Engineer: Which surface does this antibody Fv cover on its target, the TY-Chap central domain-containing protein from Fimbriimonas ginsengisoli?

Target: MMTKGEIYTTYLLDEGYRPKTDEDGDIVFKYEGMTYILFVAEKDPEYFRLAKFLDAEGCDQTAAMVTCNDVNRQYKAAKATWKNDTIVVSVELFFGEISQFIPVFPRLLDIVDQVSREISDKLGN

Starting design: VH: QVQLVQSGAEVRKPGASVKVSCKASGDDFSKSYISWVRQAPGQGLEWMGSIMPGRRDLAYAQKFQGRVTITADESTSTAYMELSSLRSEDTAIYYCARSEYKKFGYDSWGKGTLVTVSS VL: DIQMTQSPSTLSASIGDRVTITCRASEGIFIILAWYQQKPGKAPKLLIYKASTLQSGAPSRFSGSGSGTDFTLTISSLQPDDFATYYCQQDTMWSVTFGGGTKLEIK

Folding the sequences together gives this model.
Amino acid sequence: MMTKGEIYTTYLLDEGYRPKTDEDGDIVFKYEGMTYILFVAEKDPEYFRLAKFLDAEGCDQTAAMVTCNDVNRQYKAAKATWKNDTIVVSVELFFGEISQFIPVFPRLLDIVDQVSREISDKLGN
Amino acid sequence: QVQLVQSGAEVRKPGASVKVSCKASGDDFSKSYISWVRQAPGQGLEWMGSIMPGRRDLAYAQKFQGRVTITADESTSTAYMELSSLRSEDTAIYYCARSEYKKFGYDSWGKGTLVTVSS
Amino acid sequence: DIQMTQSPSTLSASIGDRVTITCRASEGIFIILAWYQQKPGKAPKLLIYKASTLQSGAPSRFSGSGSGTDFTLTISSLQPDDFATYYCQQDTMWSVTFGGGTKLEIK
């Protein structure tokens, strides 16, 4: 029986990524020059979280929070949160069986990418 | 079957630059990772960097960061590696190698390009 | 960088021998490991990828095993064509590292 991390790593390798397991047991990979994290959370077997971290150093706090709220209203399954110098863009879902992420992963990755680009455009001009 | 044809041997003085080409034929260039691997006389294999034009992925070995530039031209199915600020230690055979993006492992290799750096 | 430690560096063996070459990664690389054969004056040739998958056209006497950090290349019955240098390679996060090589010599 494959662990959740093994399911993720095997899928990513088969799809042409080159994932690495970090010190926390989470999976890091690159896509189009950008770094994404697939959080494993082995003790929460139904939980799926894919994220990208944006550098928000020097951004106006109000503008960052408004922008996050705007994208949260517009995108399915996405969550953008500001904390100090960082904006985290994630899709966070529960699957009845974790392998059910596979048919939707390309869409989830695209959502994280689109939301991240919109936030960068709005805050970085 | 993918074939990789590399440009010919080069001789350079220290401080110069060299650019080696690698023309791919037979497969979809946009779904290939093209990597550059060098081998100094009597030594092992040393990865320099890789490019995948279709995903705009580009990676360099830390040792060569700042001295190597890897590019690709999809219209001619040709990848290029340029190494600047050459030193005598850069004397080596420079290979290009290919992997399909869903498989890893370099399943096709060029014949290599000898680059000699001497004063 | 993930270091790949390959052993032995030189191995002497006779035709018909079972030969084992090992490769250890400094960090877990799952199954993102390949094995190559290189003869003098020639480019390397892929033998095995994904730790254990035999490359099309490679002889069936070659096999690979392992996952995580410890990997093995095995030649079940050594043939004259197998005297060469062997390299392992990892490709995690698009940051490639080769092992130092194992030169397989006739005894």
């Amino acid at each position: 029986m494959m662990t959740k991390g093994e399911i993720y790593t095997t899928y990513l390798l088969d799809e042409g990524y080159r994932p690495k397991t970090d010190e926390d047991g989470d999976i890091v990979f690159k896509y189009e020059g950008m770094t994404y994290i697939l959080f494993v959370a082995e003790k929460d077997p139904e939980y799926f979280r894919l994220a990208k971290f944006l550098d928000a150093e020097g951004c106006d706090q109000t503008a960052a929070m408004v922008t996050c709220n705007d994208v949260n209203r517009q995108y399915k399954a996405a969550k953008a949160t500001w904390k100090n110098d960082t904006i985290v863009v994630s899709v966070e879902l529960f699957f009845g069986e974790i392998s059910q992420f596979i048919p939707v992963f390309p869409r989830l990755l695209d959502i994280v990418d689109q939301v991240s680009r919109e936030i960068s455009d709005k805050l970085g001009n | 079957q993918v074939q990789l044809v590399q440009s010919g041997a080069e001789v350079r003085k220290p401080g110069a630059s060299v650019k080696v080409s690698c023309k791919a034929s037979g497969d979809d260039f946009s779904k290939s990772y093209i990597s550059w691997v060098r081998q100094a006389p009597g030594q092992g294999l040393e990865w320099m960097g890789s490019i995948m034009p279709g995903r705009r992925d580009l990676a360099y070995a830390q040792k060569f960061q700042g001295r190597v530039t890897i590019t690709a031209d999809e219209s001619t199915s040709t990848a290029y590696m340029e190494l600047s600020s050459l030193r005598s230690e850069d004397t080596a055979i420079y290979y290009c190698a290919r992997s399909e993006y869903k498989k890893f492992g370099y399943d096709s290799w060029g014949k290599g390009t000898l680059v000699t750096v001497s004063s | 960088d993930i270091q790949m430690t390959q052993s032995p560096s030189t191995l002497s063996a006779s035709i018909g021998d079972r030969v084992t070459i090992t490769c250890r990664a400094s960090e877990g690389i799952f199954i993102i490991l390949a094995w190559y054969q290189q003869k003098p004056g020639k480019a390397p040739k892929l033998l095995i990828y994904k730790a254990s998958t035999l490359q099309s056209g490679a002889p069936s006497r070659f096999s690979g095993s392992g996952s995580g950090t410890d990997f093995t290349l095995t030649i079940s019955s050594l043939q004259p064509d197998d005297f060469a240098t062997y390299y392992c390679q990892q490709d995690t996060m698009w940051s490639v590292t080769f092992g130092g090589g194992t030169k397989l010599e006739i005894k």

Analyst: It covers a helix carrying target L13 and E15, the following loop through R18, and strands leading to the loop at E32. Numbering is sequential along each chain. All structures and binding effects here are predicted rather than measured.

Engineer: Heavy-chain Y101 rests on target G16, heavy-chain K102 pairs with target E15, and light-chain M93 meets the target's R18 backbone, K20 and V28 to K30. Do Y101D, K102R and M93L together reduce the hold?

Analyst: No, the predicted hold becomes firmer, making this the incumbent. The pose shifts, and D101 hydrogen-bonds to the target's E32 backbone. R102 keeps the salt bridge, bonds to E15's backbone and lies against target G16, Y17 and Y31. L93 contacts R18 and K30. Arginine's broad, charged tip may help, but no change is isolated.

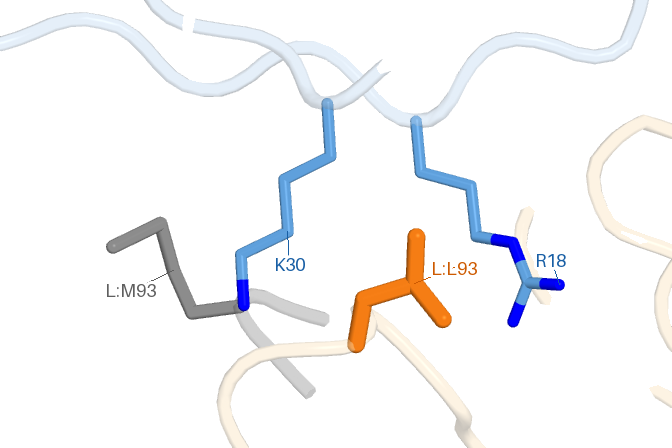
Light-chain M93L by target R18 and K30, with the old binder laid onto the new pose, old side chain gray, new orange and target blue. Dashes in these pictures mark polar contacts in a single prediction; the text follows the consensus of the predictions, so the two can differ.

Engineer: Heavy-chain K31 pairs with target E32, and light-chain L93 touches target R18 and K30. Evaluate K31R with L93V.

Analyst: The design is predicted to underperform the incumbent. R31 keeps the salt bridge without packing against E32, and V93 loses a backbone hydrogen bond to K30. Either could be responsible.

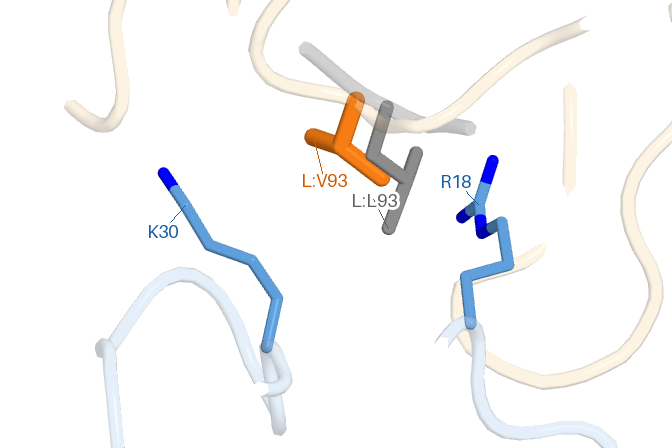
Light-chain L93V beside target R18 and K30.

Engineer: Light-chain D91 forms a salt bridge and a backbone hydrogen bond with target R18. Would D91E strengthen binding?

Analyst: No, predicted binding weakens sharply. The salt bridge survives, but the pose shifts, and heavy-chain K31 and M52 leave target E32. The charge is unchanged, so the extra length probably disturbs the fit.

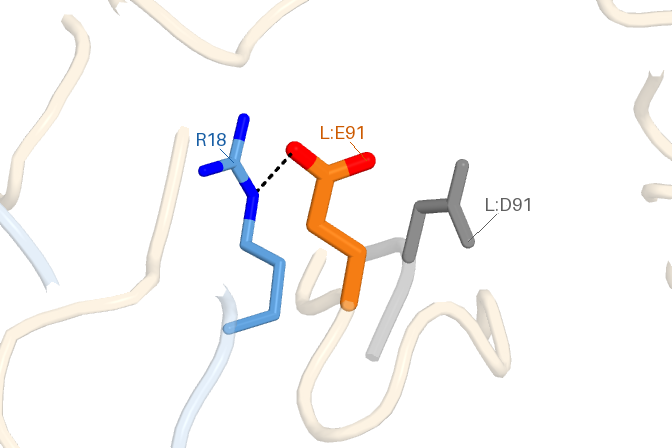
Light-chain D91E beside target R18.

Engineer: Heavy-chain F104, in CDR-H3, leans on target R18. If we swap in F104P, does the hold differ?

Analyst: Yes, the modelled hold is better, and this becomes the incumbent. P104 still leans on R18, so contacts don't explain the gain. Proline may steady the loop by restricting its backbone.

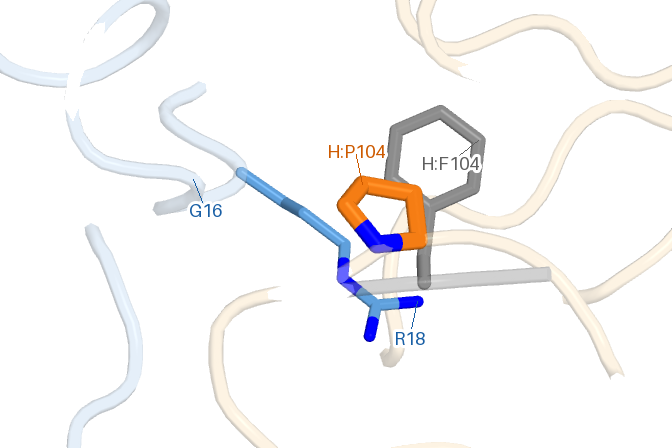
Heavy-chain F104P near target G16 and R18.

Engineer: Heavy-chain M52, in CDR-H2, sits against target E32. Does M52Y reduce the hold?

Analyst: No, the predicted hold is essentially unaffected, so the incumbent stays. Y52 also reaches target G33, and heavy-chain R55 pairs with target D113, but heavy-chain K31 loses E32. These shifts may cancel.

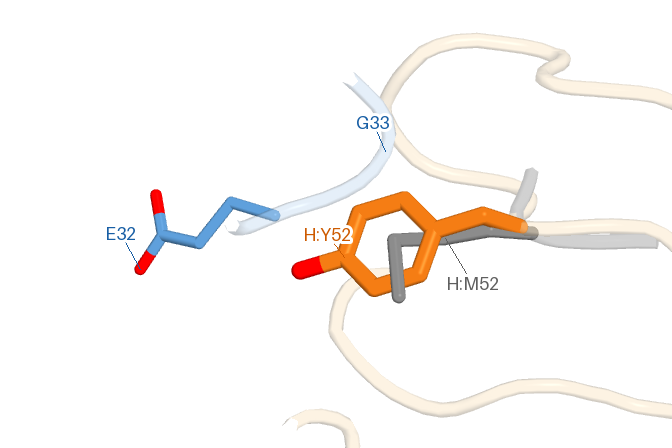
Heavy-chain M52Y beside target E32 and G33.

Engineer: Light-chain I32, in CDR-L1, contacts target L13 and R18. Evaluate I32P.

Analyst: It is expected to roughly match the incumbent and isn't kept. P32 touches the same residues, suggesting that another compact nonpolar side chain can serve here.

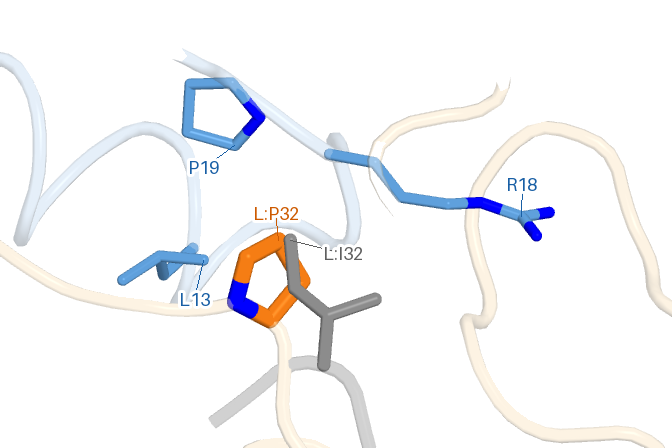
Light-chain I32P near target L13, R18 and P19.

Engineer: Heavy-chain R102 binds target E15 and lies along G16, Y17 and Y31. Would R102F make binding stronger?

Analyst: No, it is predicted to be much weaker. The ring still covers G16, Y17 and Y31 but offers E15 neither a charge nor a hydrogen bond. Packing alone apparently cannot replace those interactions.

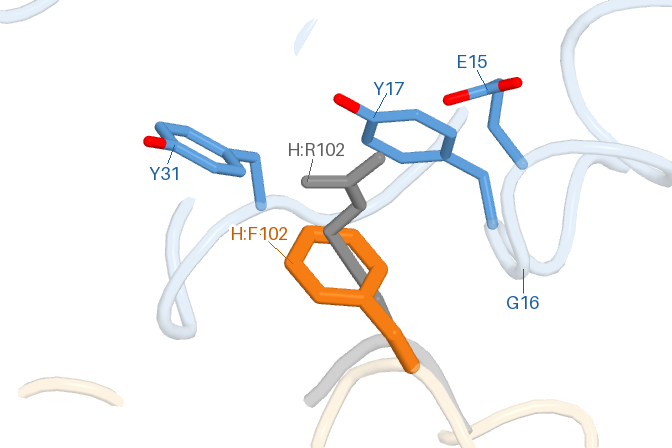
Heavy-chain R102F among target E15, G16, Y17 and Y31.

Engineer: Heavy-chain E100 bonds through its backbone to target R18, heavy-chain R102 holds target E15, and light-chain W94 covers target K20 and V28 to K30. Do E100Q, R102H and W94Q alter the hold?

Analyst: Yes, the modelled design loses much of its hold. Q100 has no stable contact, H102 keeps only target Y17, and Q94 grazes K30. Losing E15 fits the phenylalanine result, although the other changes may contribute.

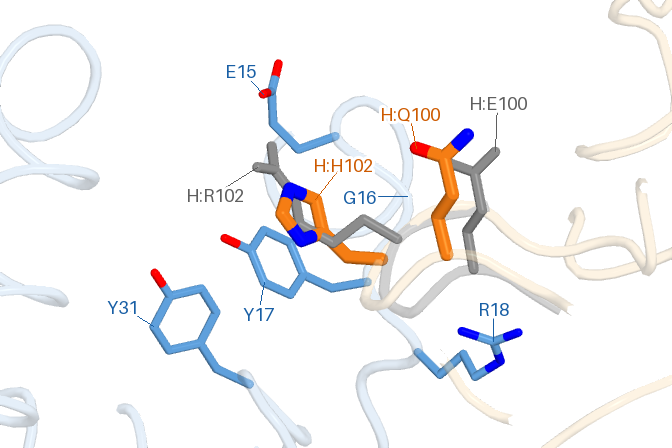
Heavy-chain R102H and E100Q near target E15, G16, Y17, R18 and Y31.

Engineer: Heavy-chain S99 brushes target R18, heavy-chain R102 pairs with target E15, and light-chain L93 contacts target R18 and K30. Do S99F, R102S and L93I reduce the hold?

Analyst: Yes, the predicted hold is greatly reduced. No reliable binding arrangement emerges, so new contacts can't be described. Removing the charge at 102 is one plausible cause.

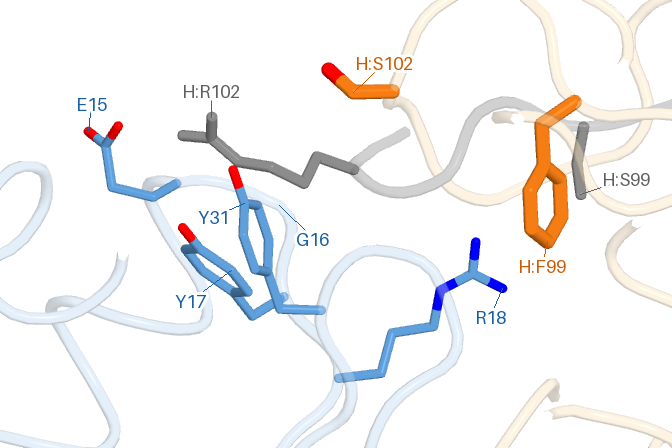
Heavy-chain R102S and S99F, laid onto the earlier design's pose, near target E15, G16, Y17, R18 and Y31.

Engineer: Heavy-chain D101 hydrogen-bonds to the backbone of target E32. Evaluate D101N.

Analyst: It is predicted to underperform the incumbent. N101 keeps that bond, but heavy-chain R56 loses its contacts with E32, including a salt bridge. Aspartate's charge may help organize nearby basic side chains.

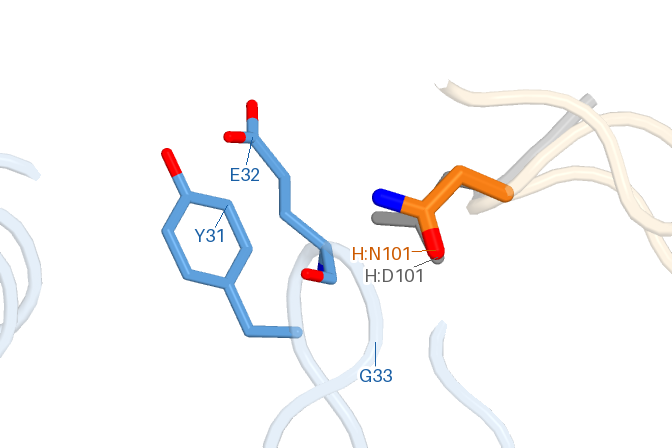
Heavy-chain D101N near target Y31, E32 and G33.

Engineer: In CDR-L3, light-chain T92 skims target R18, while light-chain W94 covers target K20 and V28 to K30. Would T92V with W94F strengthen binding?

Analyst: Yes, predicted binding gets stronger, and this is the new incumbent. V92 meets K20, and F94 settles against R18 and K30. Light-chain L93 moves onto K20, V28 and F29 and bonds backbone to backbone with R18, which also gains bonds from the heavy-chain D101 and K103 backbones. The smaller ring may allow this repacking, though the changes share the credit.

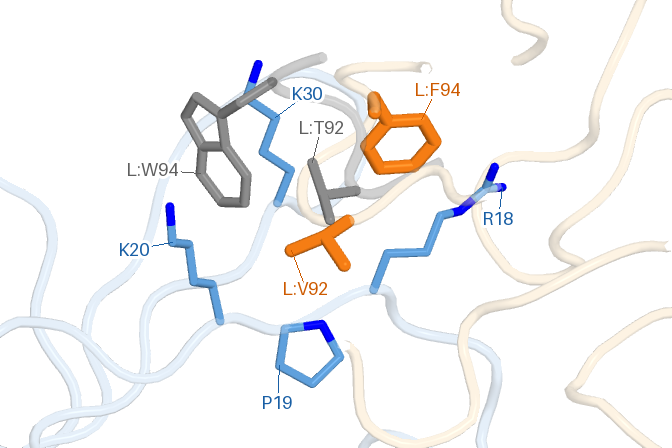
Light-chain W94F and T92V near target R18, P19, K20 and K30, with the old binder laid onto the new pose.

Engineer: Light-chain L93 now lies on target K20, V28 and F29. If we swap in L93F, does the hold differ?

Analyst: Not really; the prediction is about the same, and leucine stays. F93 keeps the backbone bond to target R18 and extends to K30 and T35. Leucine may already cover the useful surface.

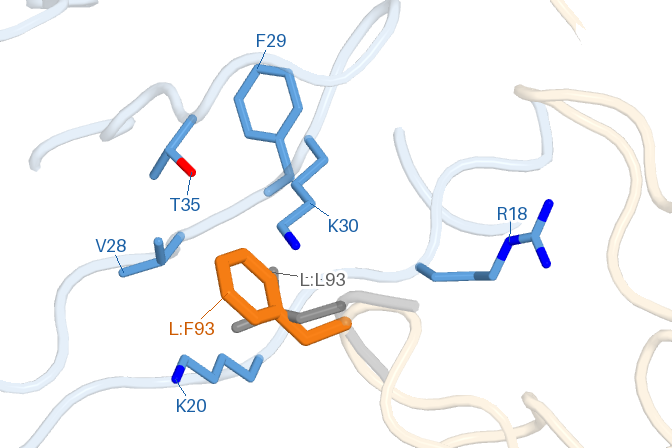
Light-chain L93F near target R18, K20, V28, F29, K30 and T35.

Engineer: Heavy-chain R56 pairs with target E32, light-chain D91 pairs with target R18, and light-chain L93 covers the strands. Do R56S, D91Y and L93Y reduce the hold?

Analyst: Yes, the computed hold drops steeply. S56 makes no lasting contact, Y91 merely rests on R18, and Y93 adds a hydrogen bond to target T35. Since a ring is tolerated at 93, the lost salt bridges are the likelier cause.

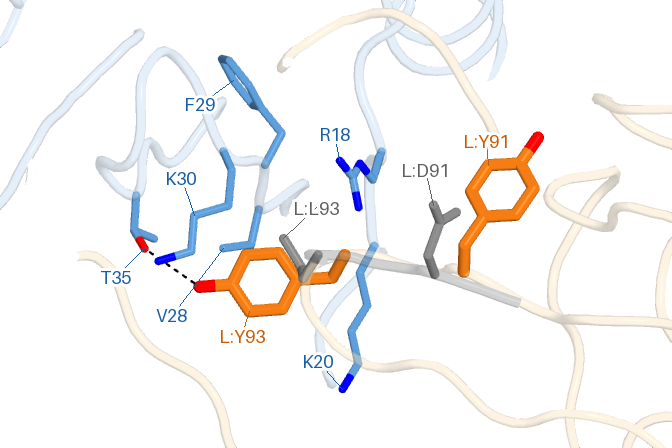
Light-chain L93Y and D91Y near target R18, K20, V28, F29, K30 and T35.

Engineer: Heavy-chain D57 pairs with target K30 and touches G33, while light-chain L93 contacts target K20, V28 and F29. Evaluate D57Q with L93E.

Analyst: It is predicted to fall far below the incumbent. Q57 touches target G33 and M34 but gives up K30. E93 keeps its backbone bond to target R18 yet packs only against V28. Lost charge pairing and lost nonpolar coverage could both matter.

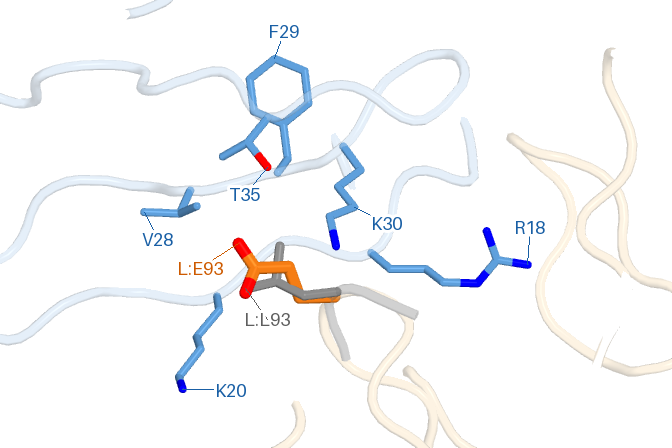
Light-chain L93E near target R18, K20, V28, F29, K30 and T35.

Engineer: Heavy-chain Y33 grazes target K30 and G33. Heavy-chain E100 and D101 bond through their backbones to target R18, and D101 also reaches target E32. Would Y33H, E100Q and D101K strengthen binding?

Analyst: No, predicted binding weakens greatly. H33 has no consistent contact, and Q100 and K101 only brush the target, losing those hydrogen bonds. A more positive loop may sit poorly beside R18, but the changes can't be separated.

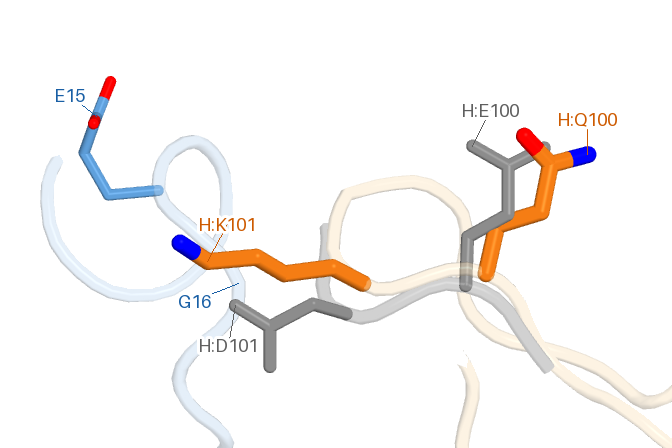
Heavy-chain D101K and E100Q near target E15 and G16, with the old binder laid onto the new pose.

Engineer: Which design is best overall?

Analyst: The one carrying heavy-chain Y101D, K102R and F104P with light-chain T92V, M93L and W94F. It is predicted to bind far better than the start, with a confidently modelled interface.

Final design: VH: QVQLVQSGAEVRKPGASVKVSCKASGDDFSKSYISWVRQAPGQGLEWMGSIMPGRRDLAYAQKFQGRVTITADESTSTAYMELSSLRSEDTAIYYCARSEDRKPGYDSWGKGTLVTVSS VL: DIQMTQSPSTLSASIGDRVTITCRASEGIFIILAWYQQKPGKAPKLLIYKASTLQSGAPSRFSGSGSGTDFTLTISSLQPDDFATYYCQQDVLFSVTFGGGTKLEIK

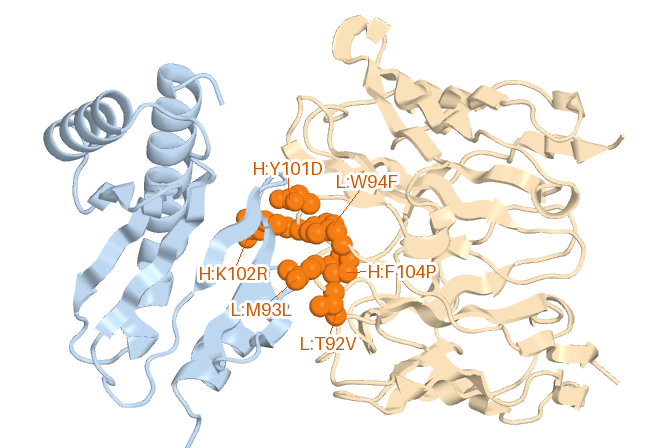
The whole final complex, with the target pale blue, the binder pale orange and side chains that differ from the start as orange spheres.

Engineer: What does this target want from a binder?

Analyst: The predictions favor surrounding target R18 with a short acid at light-chain 91 and backbone hydrogen bonds from CDR-H3 and CDR-L3. They favor arginine at heavy-chain 102 facing target E15, aspartate at heavy-chain 101 and proline at heavy-chain 104. The best design also pairs heavy-chain K31 and R56 with target E32, and heavy-chain D57 with target K30, though those roles aren't isolated.

Nonpolar light-chain side chains cover the rest: F30, I31 and I32 on target L13, then valine at 92, leucine or phenylalanine at 93 and phenylalanine at 94 around target R18, K20 and V28 to K30. The predictions argue against lengthening the acid at light-chain 91, removing the charge at heavy-chain 101 or 102, and trading salt bridges for extra bulk.